A minibinder against a DUF86 domain-containing protein

The target was a DUF86 domain-containing protein from the DPANN group: MRKEEIKNKITVTADSIEIVKENFPDSFKNFSDSGLIKDGIYKKIEFAIESIIDIFNIINSDLRLGVPEVEEDVLNNLRKNKIFNSNILGLVEEMKGFRNILVHRYGEINDKQAFETIKAGLKDFELIIEEIEDFLKKN

The starting design was a minibinder of 63 residues: MISIEEFRKIFKKISVSPFIAEFLLREVDNDENLKKFKKEAVKYFKERAKEDPKFKKYVKLME

The site was mostly helical. The binder's loop at Val16 and Ser17 lay against target Glu94, and its second helix ran over target Met95, Phe98, Ile101 and Thr117. Its third helix faced a more polar surface around target Asn76, Arg79 and Glu93. All structures and binding outcomes described here were computed rather than measured. Each candidate was made from the best design so far, called the parent, and compared with it.

The first candidate carried E51K, and its predicted effect on binding was strongly unfavorable. Glu51, on the binder's third helix, had rested against target Arg79, whereas the lysine variant could not be placed reliably on the target. Repulsion between the new positive charge and that arginine was a likely cause.

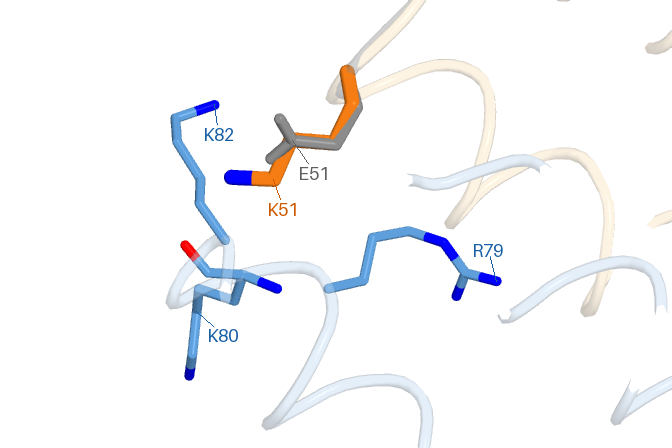
E51K near target Arg79, Lys80 and Lys82, with the old side chain in gray, the new one in orange and target residues in blue. In every panel, a dashed line is a polar contact in that particular model; the description keeps to bonds found in a majority of the models.

The candidate combining S15L and S17K was predicted to bind much worse. In the binder's loop, Ser15 had grazed target Glu94 and Ser17 had made a backbone hydrogen bond to it. No convincing complex emerged with the larger side chains. They may have disturbed the loop's fit, although their effects could not be separated here.

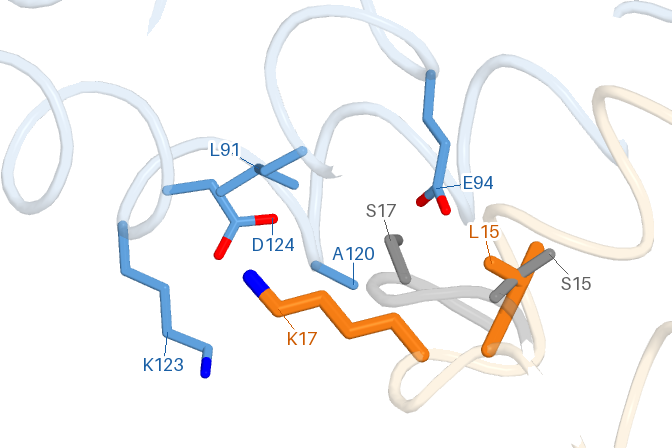
S15L and S17K with target Leu91, Glu94, Lys123 and Asp124.

The verdict on R48D was reduced binding in the model. Arg48 of the binder's third helix had lain against target Arg79, despite their like charges, and hydrogen-bonded to target Ser86 and Asn87. Aspartate offered a complementary charge, yet left the binding mode uncertain. It was perhaps too short to replace the arginine's contacts.

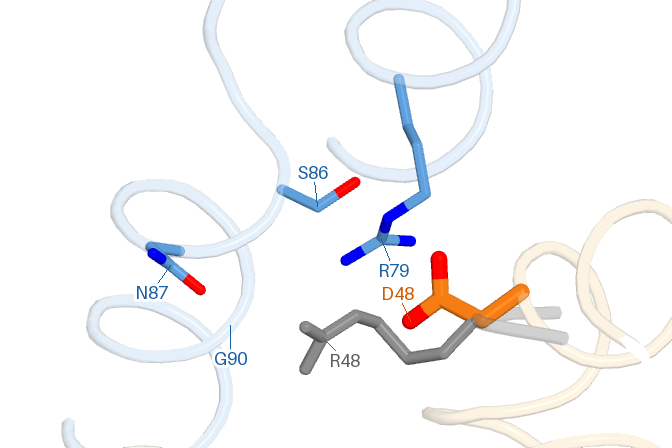
R48D with target Arg79, Ser86, Asn87 and Gly90.

F23Y together with E51W probably impaired binding severely, according to the prediction. Phe23, on the binder's second helix, had sat among target Phe98, Ile101, Ile109, Gln113, Ala114 and Thr117, and binder Glu51 against target Arg79. The double mutant had no reliable placement. Burying a tyrosine hydroxyl could have been costly, but neither mutation was isolated here.

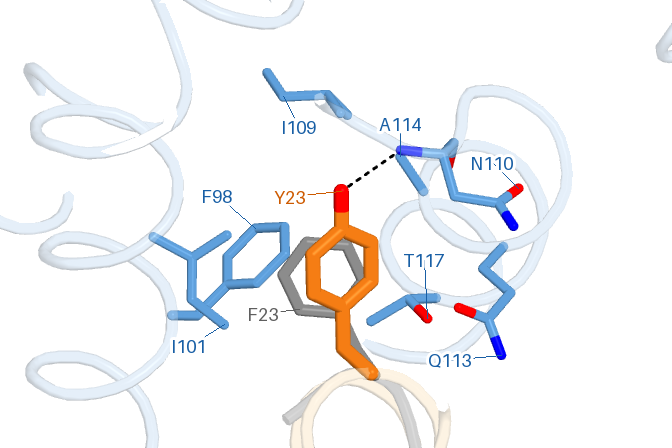
F23Y with target Phe98, Ile101, Ile109 and Thr117.

For I20F, the predicted effect on binding was unfavorable. Ile20 of the binder's second helix had nestled among target Glu94, Met95 and Thr117, and no dependable arrangement was found with phenylalanine. Both side chains are hydrophobic, so the bulk or shape of the ring was the more plausible difficulty. The starting design remained the parent.

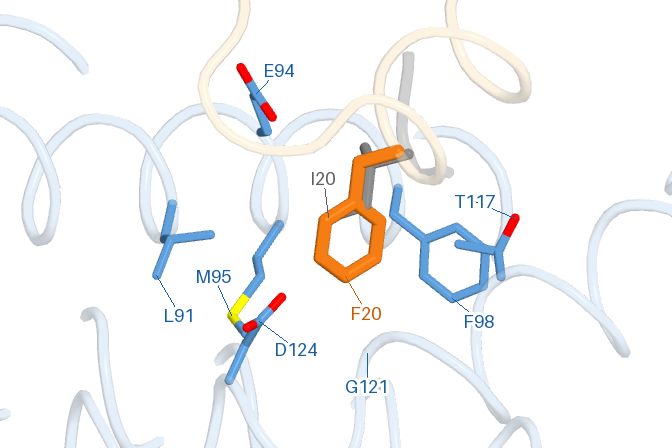
I20F with target Glu94, Met95, Phe98 and Thr117.

The R26L candidate was predicted to bind much better. Arg26 of the binder's second helix had only brushed target Asn110 and Gln113, whereas leucine settled against both. A compact nonpolar side chain can cover the carbon portions of polar residues without the cost of stripping water from a charge, which may explain the gain. R26L was carried forward.

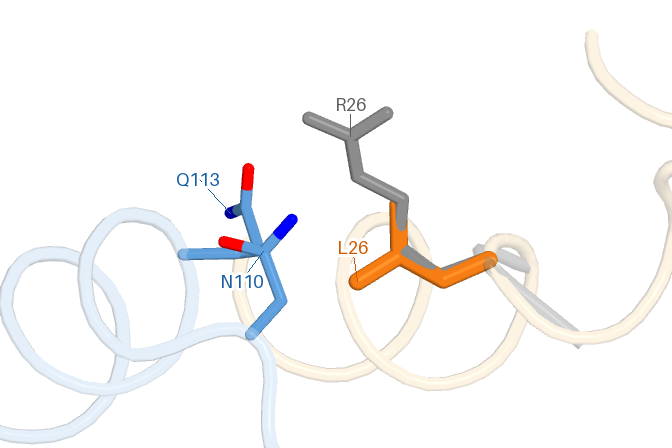
R26L beside target Asn110 and Gln113.

The computed verdict on V16D was reduced binding. In the binder's loop, aspartate kept the valine's contacts with target Asn87, Gly90 and Leu91 and its backbone hydrogen bond to target Glu94. It lost the packing against Glu94, however, and brought a negative charge close to it, a likely source of repulsion.

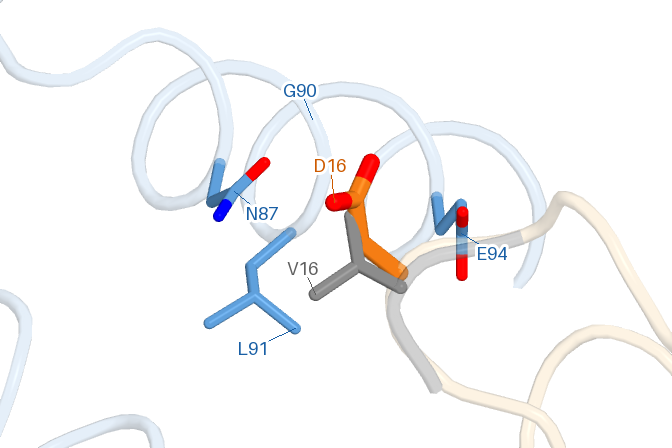
V16D with target Asn87, Gly90, Leu91 and Glu94.

E51K, now made in the Leu26 parent, was predicted to impair binding severely. Binder Glu51 had again rested on target Arg79, and lysine again gave no trustworthy complex. The improvement on the second helix evidently did not compensate for this charge reversal.

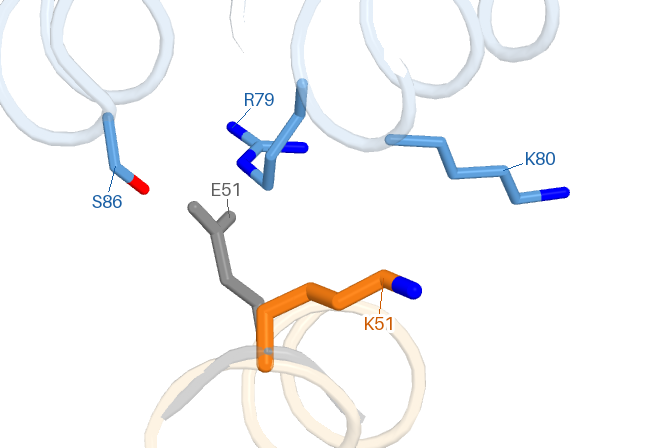
E51K with target Arg79, Lys80 and Ser86.

For F23S, the predicted effect was about neutral. The binder's ring had touched target Phe98, Ile101, Ile109, Gln113 and Ala114. Serine kept only Phe98 among these, but added a hydrogen bond to target Thr117. That bond may have offset some lost packing, though the contacts did not fully explain the tolerance. The parent kept Phe23.

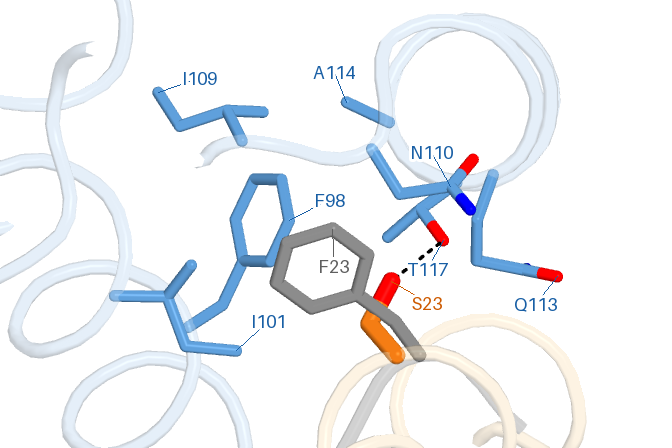
F23S with target Phe98, Ile101, Ile109 and Thr117.

With S17K alone, the design was predicted to bind much worse. Binder Ser17 had held target Glu94 through a backbone hydrogen bond, and the lysine variant found no settled position. Although lysine complements glutamate in charge, this close approach of the loop seemed to depend on the small serine.

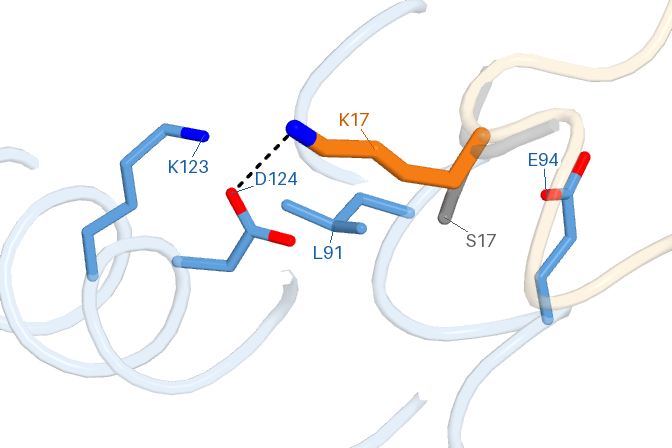
S17K with target Leu91, Glu94, Lys123 and Asp124.

The verdict on I20H with F23I was sharply reduced binding in the model. Binder Ile20 had contacted target Glu94, Met95 and Thr117, and binder Phe23 the patch around target Phe98. The variant could not be positioned with confidence. A polar ring and a beta-branched side chain might each have spoiled this helix face, and their shares were unknown.

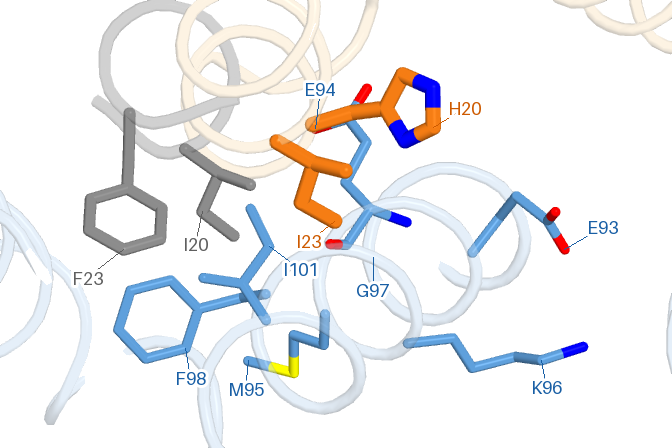
I20H and F23I with target Glu94, Met95, Phe98 and Ile101.

S15K probably weakened binding greatly, by the computed comparison. Binder Ser15 had made only glancing contact with target Glu94, yet lysine left no credible bound arrangement. So slight a contact did not explain the loss, and an effect on the loop's shape remained a conjecture.

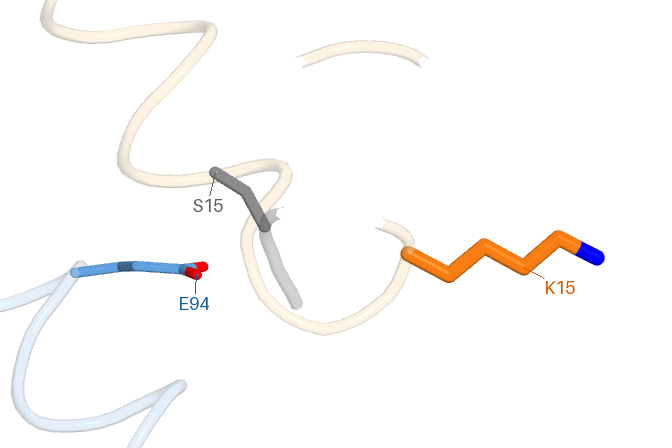
S15K beside target Glu94.

For F11Y with F19S, the predicted effect was favorable. Position 11, in the binder's first helix, had no stable target contact before or after. On the second helix, Ser19 kept the packing and backbone hydrogen bond with target Thr117 but gave up target Ala120. Binder Phe23 gained contact with target Thr117, and binder Glu27 with target Ile101, suggesting a slight reseating of the helix. Neither mutation could be credited alone, and both were carried forward.

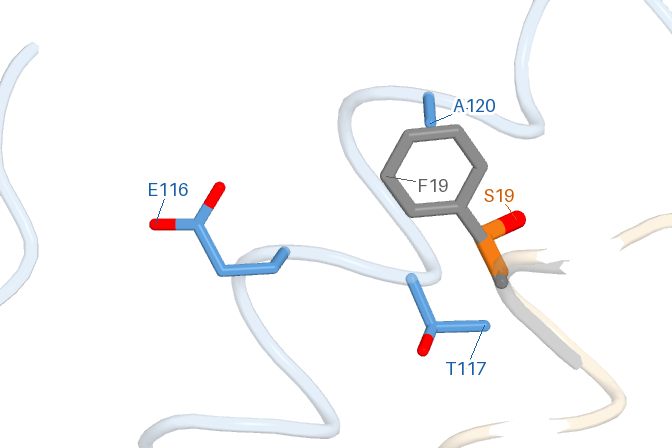
F19S with target Glu116, Thr117 and Ala120.

The E51W candidate was predicted to bind about as well as its parent. Binder Glu51 had touched target Arg79 and hydrogen-bonded to target Ser86. Tryptophan lay against target Arg79 and Lys80, binder Arg48 took over the bond to Ser86, and binder Glu27 lost contact with target Ile101. These exchanges apparently balanced, which cast suspicion on F23Y in the earlier pairing, although the parent differed. Glu51 was retained.

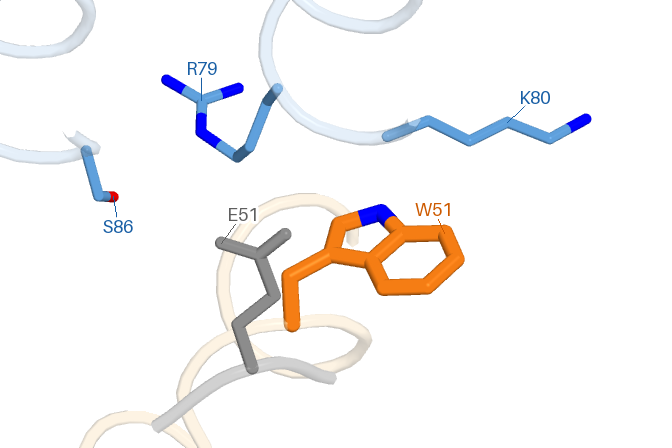
E51W with target Arg79, Lys80 and Ser86.

The modelled verdict on F23Y with L26A was greatly reduced binding. Binder Phe23 had occupied the patch around target Phe98 and Ile109, with binder Leu26 against target Asn110 and Gln113. No reliable complex remained. Alanine presumably surrendered the leucine's packing and the tyrosine hydroxyl may have fitted poorly, but either could have dominated.

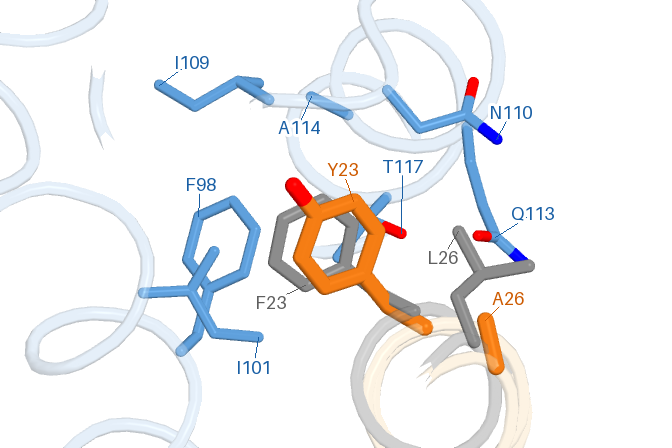
F23Y and L26A with target Phe98, Ile109, Asn110 and Gln113.

Y44M was predicted to improve binding substantially. On the binder's third helix, methionine lay against target Glu93 as tyrosine had. Binder Arg48, however, gained a salt bridge with Glu93, along with packing on target Gly90 and a hydrogen bond to its backbone, while binder Glu51 lost its bond to target Ser86. The slimmer, flexible methionine probably made room for the arginine. Y44M was carried forward.

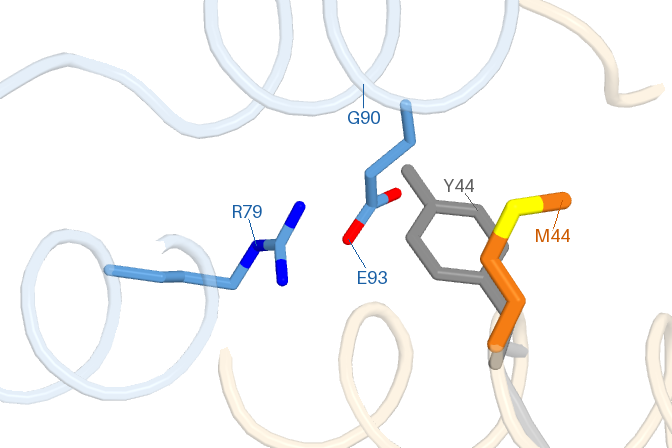
Y44M with target Arg79, Gly90 and Glu93.

For R8K, the predicted effect was neutral. Neither residue at this position in the binder's first helix made lasting contact with the target, and the charge was conserved, which plausibly accounted for the result. The parent kept Arg8.

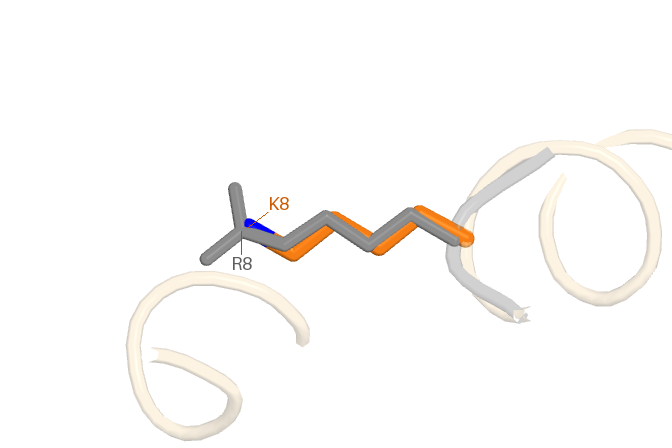
R8K on the binder, with no target residue close enough to be drawn.

The F23G candidate was predicted to bind much worse. Where the ring had covered the patch around target Phe98, glycine only skimmed target Ile101 and Gln113. Binder Leu24 gained contact with Ile101, but binder Ser19 and Ile20 lost their packing on target Thr117. Unlike the serine tolerated in an earlier parent, glycine offered no side-chain hydrogen bond, and it may also have loosened the helix.

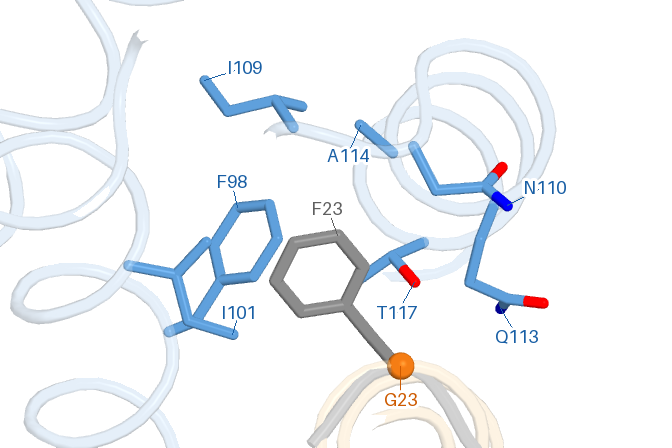
F23G with target Phe98, Ile101, Gln113 and Thr117.

The best design overall carried F11Y, F19S, R26L and Y44M. It had a confidently modelled interface and was predicted to bind far better than the starting design. Its sequence was: MISIEEFRKIYKKISVSPSIAEFLLLEVDNDENLKKFKKEAVKMFKERAKEDPKFKKYVKLME

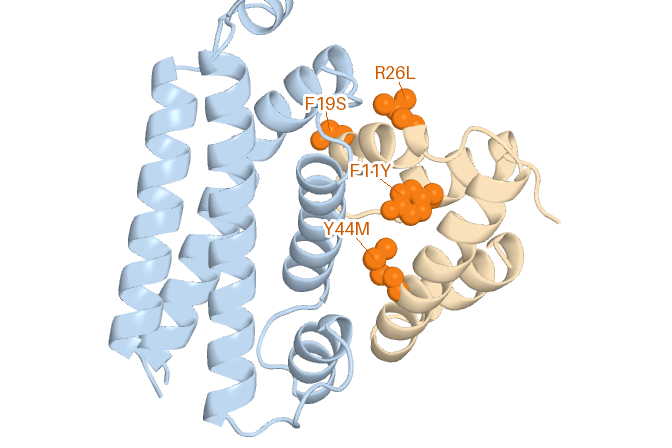
The final complex, with the target in pale blue, the binder in pale orange and side chains that differ from the start as orange spheres.

Taken together, the predictions favored a compact, uncharged binder loop of Ser15, Val16 and Ser17, the last two making backbone hydrogen bonds to target Glu94. Lysine at 15 or 17 and aspartate at 16 were disfavored.

On the binder's second helix they favored isoleucine over phenylalanine at 20, against target Met95, and leucine over arginine at 26, against target Asn110 and Gln113. Binder Glu27 supplied a salt bridge to target Arg105, though it was never varied, and binder Ser19 was supported only together with Tyr11. Phenylalanine at 23 covered the target's hydrophobic patch. Serine was tolerated there and glycine was not, while tyrosine and isoleucine appeared only in unfavorable pairs.

On the binder's third helix the predictions favored methionine at 44 beside an arginine at 48 that could reach target Gly90, Glu93 and Glu94. Position 51, facing target Arg79 and Lys82, accepted glutamate or tryptophan. In the models, charge reversal at either 48 or 51 was a change to avoid.